Minibinder designs against LprI-like protein

The target was the lysozyme inhibitor LprI-like N-terminal domain-containing protein from Paraburkholderia.

Target sequence: MLANCDANQMSLNFCAWRDRVVAEQKLQDVVEDKSAKFPSCKARLEKKIAGWKKRRDASCKKSAEVKYGGGSILPMEIAACQTAETDHMTKVVGSIRRCD

Starting binder: MKSKEELLEELIEGMEEFVEELAKGDIDLEEALDKIEDKFEAFAANVDDDDAELIDKLNEALDAMGDEVEDRRFDAQ

Here is the predicted structure of the unmutated complex.
Amino acid sequence: MLANCDANQMSLNFCAWRDRVVAEQKLQDVVEDKSAKFPSCKARLEKKIAGWKKRRDASCKKSAEVKYGGGSILPMEIAACQTAETDHMTKVVGSIRRCD
Amino acid sequence: MKSKEELLEELIEGMEEFVEELAKGDIDLEEALDKIEDKFEAFAANVDDDDAELIDKLNEALDAMGDEVEDRRFDAQ
């Protein structure tokens, strides 16, 4: 694991990407667990996640562009936004007790 | 021996392999990330602030690899 994400902007961007990947894996794990426990939910859950993903990406890109207008910080800000949204969805999926 | 450009290409290739391994679902995430971090550290030790084109290329790869991971996971099912 990188010990010093603060070394420069490049390292901050890389660490934000890493955090996004970790968060996305956690979401995938909970989606698979829920689909295994409730097999009839699988198709609906996959559709929910696909729609949410498009909204997440559009929202995070818009929010970062409004704040910064571009530049070297933008990849870090988009990834951080995506991580936060993904952590939230992980909790939402984890709390599902029925498909509906 | 290895140039900045070669180190960046090795990092990007490592990230592509990582994305493929994630899509399969048989991955030790911590171990896989440690390998990529080693490649990143090797690149970072050889790049400086004036290497904007290489840094931009890494940033583009980071964004593309994140999107590719999501597409493969959900489209493949």

All structures and binding effects described here were predicted, not measured.

The first design made the replacement I36V in helix 2 of the starting binder, where Ile36 lay against target Phe14 and Trp17. It scored far below the start, which remained the baseline. No reliable bound arrangement emerged, so contacts could not explain why losing one methyl group cost so much.

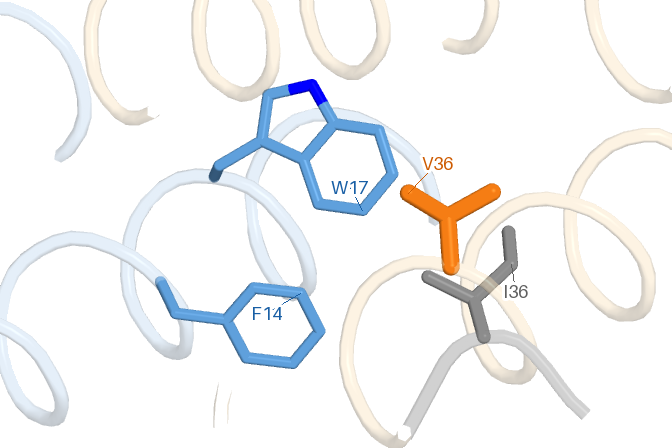
I36V laid onto the earlier design's pose, with the old side chain gray, the new one orange, and target Phe14 and Trp17 blue. These views use one predicted model apiece and draw its polar contacts as dashes; the description keeps to bonds found in a majority of the models.

E37P replaced a helix 2 glutamate that hydrogen-bonded to the backbone of target Met1 and Leu2, touched both and Phe14, and formed a salt bridge with Arg18. Computed binding went down sharply. The binder could not be placed with confidence, possibly because proline, which lacks a backbone NH, disrupted the helix.

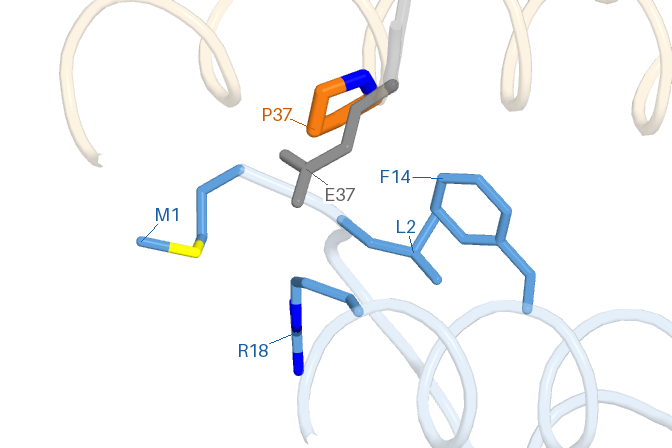
E37P beside target Met1, Leu2, Phe14 and Arg18.

I55V shortened a helix 3 side chain resting on target Met10. The design scored level with the baseline and was not kept. Valine still reached Met10, suggesting that the extra methyl group added little.

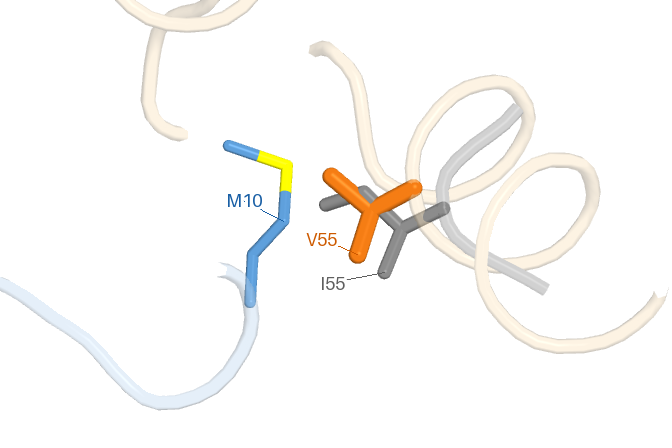
I55V next to target Met10.

In D34V/E37I/L58Y, binder Asp34 had hydrogen-bonded to the target's Met1 backbone, Glu37 had engaged its N-terminus, Phe14 and Arg18, and Leu58 had touched its Met10. Computed binding hardly moved, and the baseline stayed. Val34 made no lasting contact, while Ile37 kept the packing but lost the polar bonds. Tyr58 added hydrogen bonds to the backbone of target Met10 and Phe14, so gains may have offset losses.

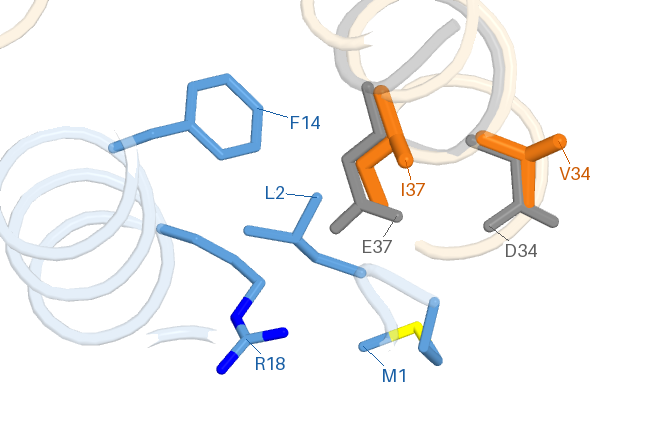
E37I and D34V with target Met1, Leu2, Phe14 and Arg18.

R73I replaced a helix 3 arginine that hydrogen-bonded to target Gln25 and the Glu24 backbone and leaned on Gln25 and Gln28. It scored above the baseline and was carried forward. Ile73 gave up the hydrogen bonds and nestled against target Glu24, Gln25 and Gln28. A compact nonpolar group may have covered the carbon portions of these polar residues at less cost than ordering a flexible arginine.

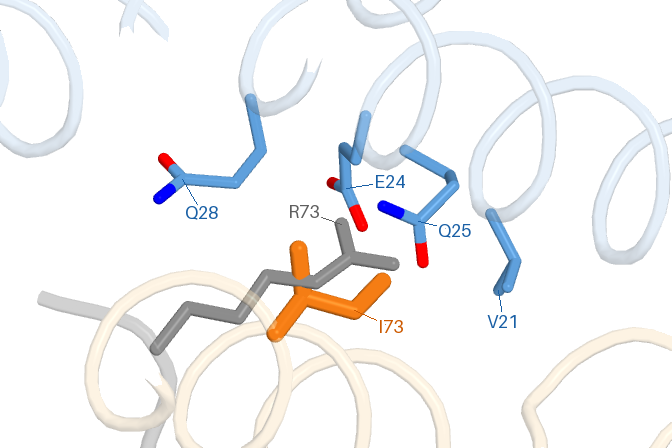
R73I among target Val21, Glu24, Gln25 and Gln28.

E70S changed a helix 3 glutamate that formed salt bridges with target Arg20 and Arg56 and touched Lys53, while lying near the acidic Glu24 and Asp57. Computed binding went up, making R73I/E70S the baseline. Ser70 hydrogen-bonded to target Glu24 and Arg56. A small neutral hydroxyl probably suited this patch of mixed charge because it could bond to either partner without repulsion.

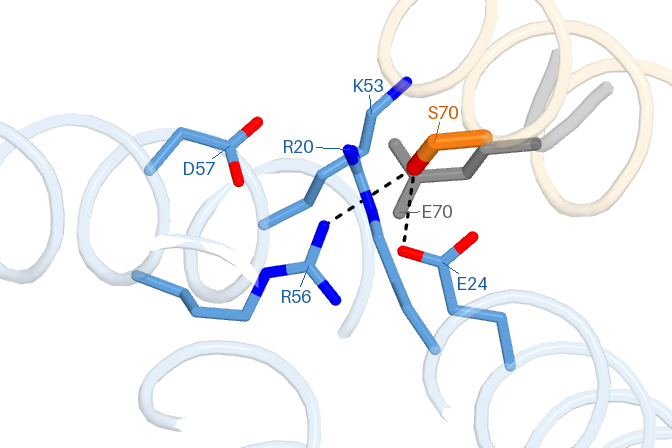
E70S with target Arg20, Glu24, Lys53, Arg56 and Asp57.

I36V was tried again on this baseline, where binder Ile36 still met target Phe14 and Trp17. The design scored about the same and was set aside. Valine retained both aromatic contacts. The changes in helix 3 may have made the interface more tolerant of a smaller side chain here.

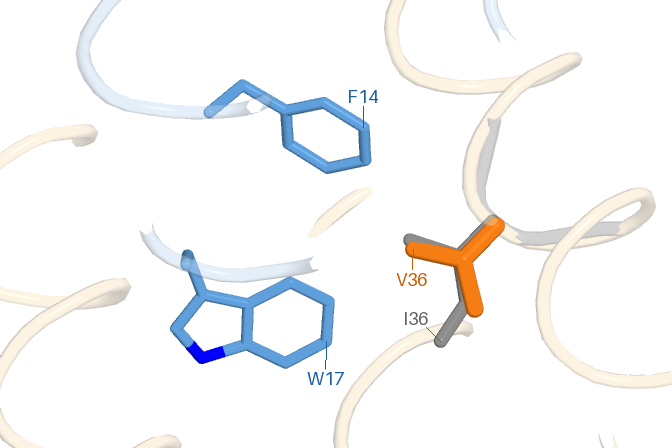
I36V against target Phe14 and Trp17.

E37A/F43Y/F74L altered binder Glu37, the partner of the target's N-terminus and Arg18, and binder Phe43, which touched target Met10. It also replaced Phe74 in helix 3, which lay among target Glu24, Leu27, Gln28, Ile49, Trp52 and Lys53. The combination scored below the baseline. Ala37 reached only target Phe14, Tyr43 stayed on target Met10, and Leu74 lost target Gln28 and Trp52. Thinner contact at both ends of the site was a plausible cause, though no single replacement could be blamed.

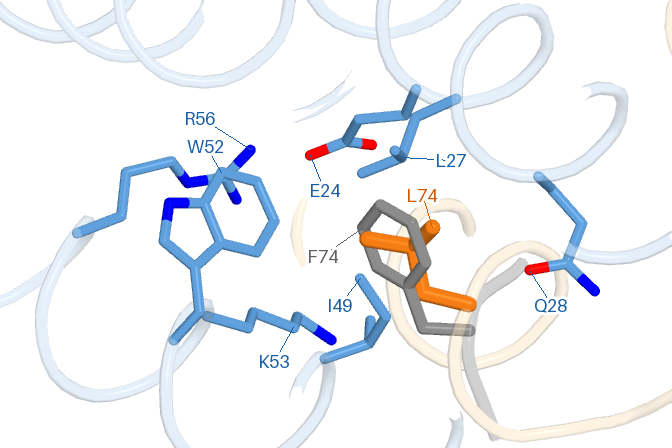
F74L with target residues including Leu27, Gln28, Ile49 and Trp52.

D49E lengthened a binder loop residue that had no persistent contact with the target. Computed binding was essentially unchanged, and the baseline stood. Glu49 only grazed target Asn8, probably too peripheral a contact to matter.

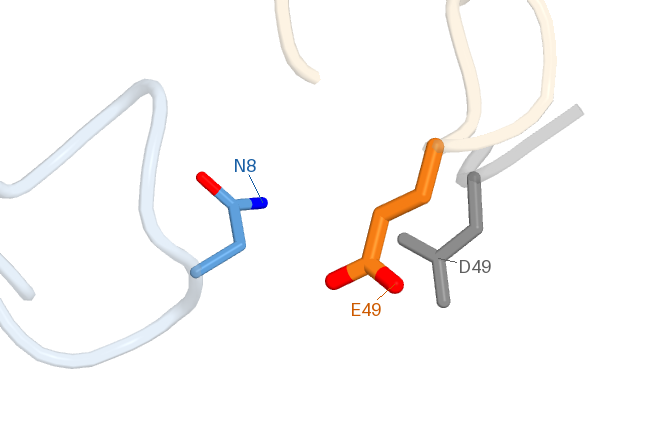
D49E near target Asn8.

M15L/M65S/Q77N changed binder Met15, which rested on target Trp17, binder Met65, which brushed the same ring, and the binder's unengaged terminal Gln77. The design scored on a par with the baseline and was not adopted. Leu15 kept the Trp17 contact, Ser65 hydrogen-bonded to that residue, and Asn77 skimmed target Glu32, Lys42 and Glu46. Preserved cover over Trp17 may have explained the tolerance.

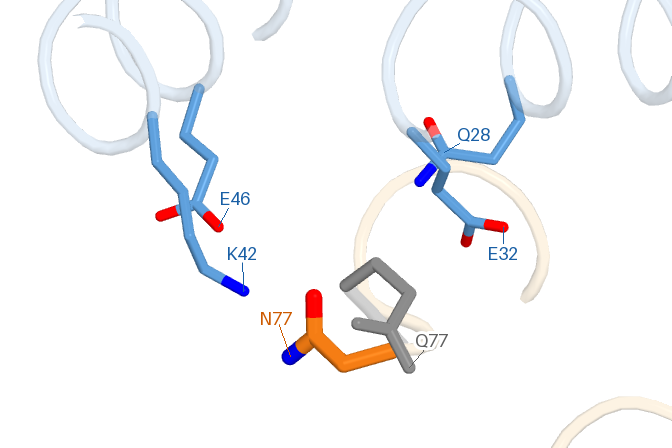
Q77N with target Gln28, Glu32, Lys42 and Glu46.

D67T removed a helix 3 charge that paired with target Arg20 and Lys61 but sat close to target Asp57. Computed binding held steady, so Asp67 stayed. Thr67 made only glancing contact with Arg20, and the lost attraction and relieved repulsion may have roughly cancelled.

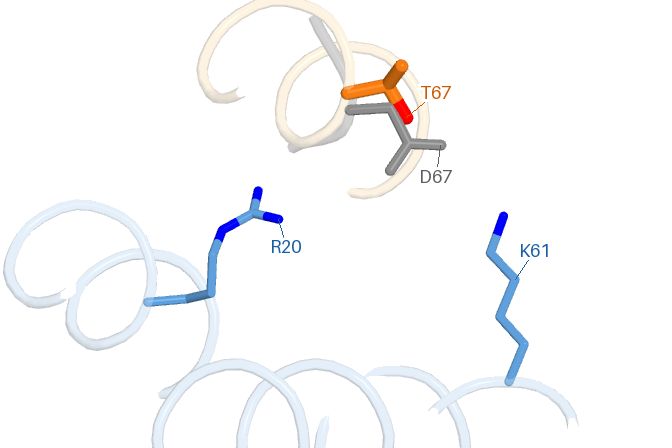
D67T beside target Arg20 and Lys61.

E37Y put an aromatic ring in place of the glutamate that paired with target Arg18, bonded to the Leu2 backbone and touched Met1 and Phe14. It scored below the baseline. Tyr37 lay against target Met1, Ala3 and Phe14 and bonded to the Asn4 backbone, while binder Leu33 and Ile36 lost target Trp17. Isoleucine had also given up the salt bridge, in a combination with no net cost, so the ring's bulk may have mattered by disturbing nearby packing.

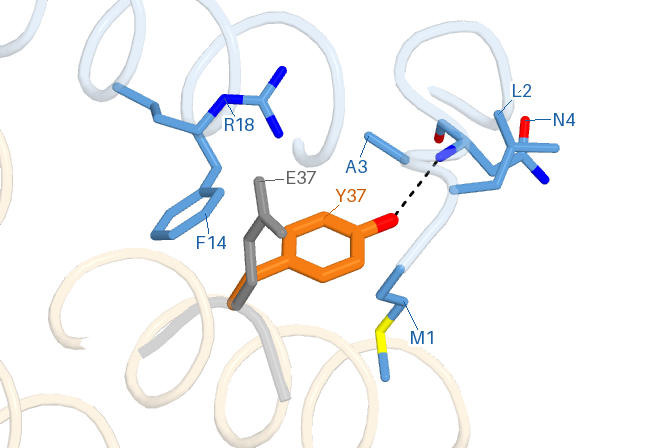
E37Y with target Met1, Leu2, Ala3, Asn4, Phe14 and Arg18.

F74E put an acidic side chain in place of the helix 3 ring that lay among target Glu24, Leu27, Gln28, Ile49, Trp52 and Lys53. The design scored below the baseline and was dropped. Glu74 touched only target Ala50, and although binder Ser70 gained hydrogen bonds to target Lys53, binder Asp71 lost its salt bridge to that lysine. A carboxylate was probably a poor match for the nonpolar surface of target Leu27, Ile49 and Trp52.

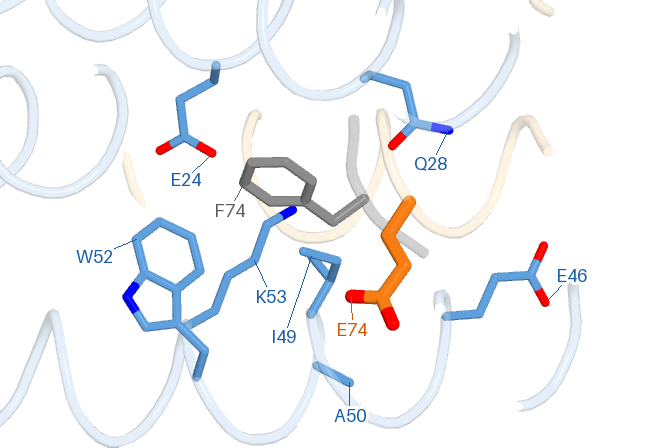
F74E with target residues including Glu24, Ile49, Ala50, Trp52 and Lys53.

L33Y enlarged a helix 2 leucine seated against target Trp17, Arg18 and Val21. Computed binding went down steeply. There was no dependable model of the complex to inspect, but tyrosine may have been too large for the space between the helices.

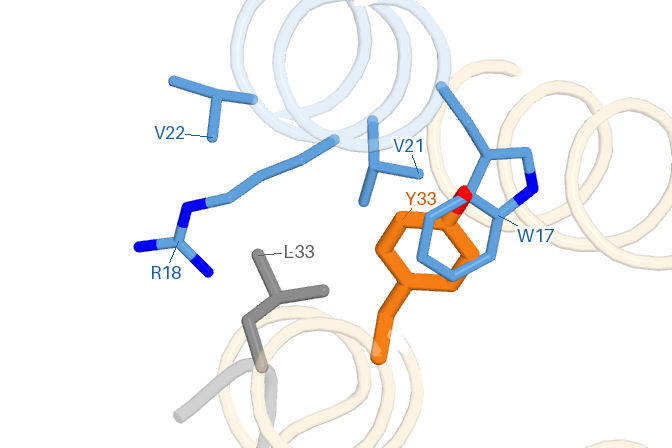
L33Y laid onto the earlier design's pose, with target Trp17, Arg18, Val21 and Val22.

L58Y/A64K/F74L changed three helix 3 residues: Leu58 on target Met10, Ala64 with no regular partner, and Phe74 in the target patch around Leu27, Ile49 and Trp52. This design scored above the baseline and took its place. Tyr58 kept the packing and hydrogen-bonded to the backbone of target Met10 and Phe14. Lys64 made no stable contact, and Leu74 retained target Glu24, Leu27 and Lys53. The tyrosine's bonds were a plausible contributor, but no replacement was isolated, and L58Y and F74L had each appeared in a combination that brought no gain.

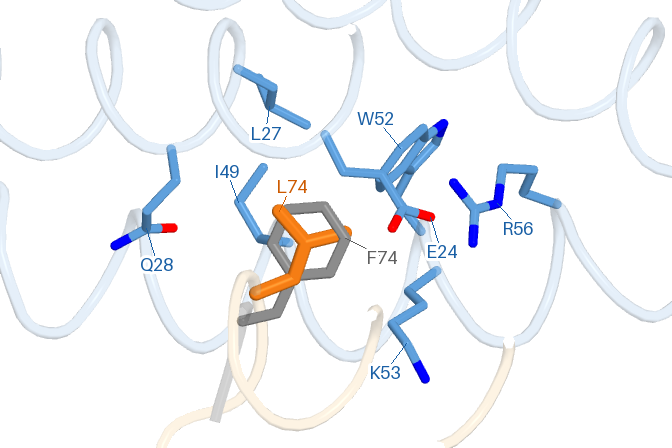
F74L with target residues including Glu24, Leu27, Trp52 and Lys53.

L33V/F40L/L74A shrank binder Leu33, then on target Val21; binder Phe40, which spanned target Leu2, Met10, Ser11 and Phe14; and binder Leu74, on target Glu24, Leu27 and Lys53. The result scored far below the baseline. Val33 shifted to target Phe14 and Arg18, Leu40 kept only Phe14, and Ala74 scarcely reached the target. The combined loss of nonpolar packing was the likely cause.

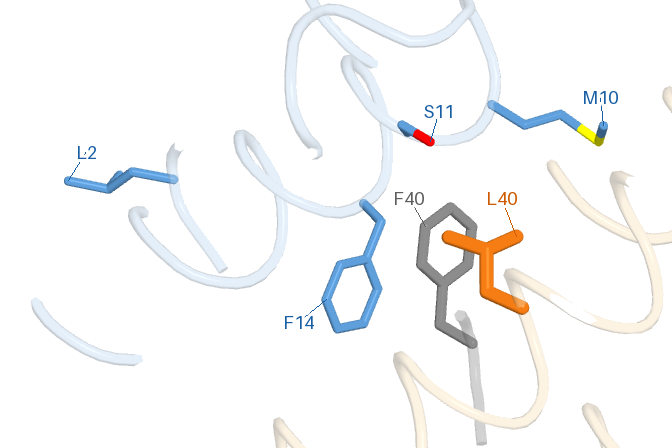
F40L with target Leu2, Met10, Ser11 and Phe14.

F40M/S70T/D75E replaced binder Phe40 in that same cluster, Ser70 with its hydrogen bonds to target Glu24 and Arg56, and the binder loop residue Asp75, paired with target Lys53. Computed binding went down, leaving the baseline in place. Met40 lost target Met10, Thr70 bonded to target Arg20 and Glu24 but no longer Arg56, and Glu75 kept the salt bridge. The missing ring or the rearranged hydrogen bonds could have been responsible.

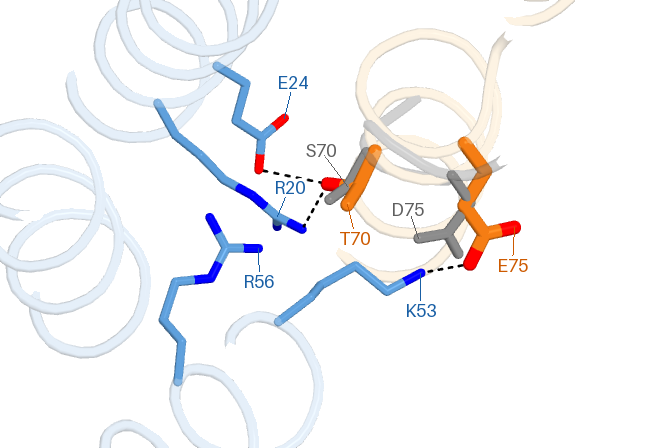
S70T and D75E with target Arg20, Glu24, Lys53 and Arg56.

The best design overall carried L58Y/A64K/E70S/R73I/F74L. It scored far above the start, with a confidently predicted interface.

Final binder: MKSKEELLEELIEGMEEFVEELAKGDIDLEEALDKIEDKFEAFAANVDDDDAELIDKYNEALDKMGDEVSDRILDAQ

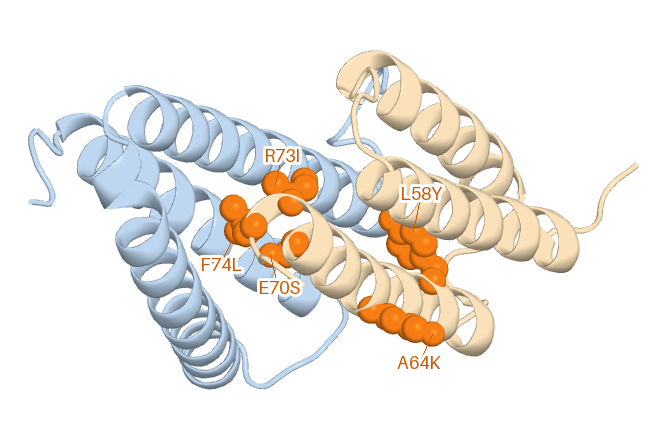
The final complex, with the target pale blue, the binder pale orange and the side chains that differ from the start as orange spheres.

The predictions favored a closely fitted nonpolar surface over target Met10, Phe14, Trp17 and Val21, supplied chiefly by binder Phe18, Leu33, Ile36, Phe40 and Leu62. The best design added Tyr58, whose side chain could both pack and hydrogen-bond to the target backbone. It also kept Glu37 against the target's N-terminus and Arg18, although isoleucine was tolerated there in one combination.

Along helix 3, the clearest predicted gains came from a small neutral hydroxyl at binder position 70, between target Glu24 and Arg56, and a branched nonpolar residue at 73. Position 74 was best served by a sizeable hydrophobic side chain, leucine or phenylalanine, against target Leu27.

The predictions disfavored proline at binder position 37, tyrosine at 33 or 37, a negative charge at 74, and shrinking 33, 40 and 74 together. Both designs that replaced Phe40 scored lower, though each carried other changes. Shortening Ile36 was very costly on one baseline and harmless on another, making isoleucine the safer choice.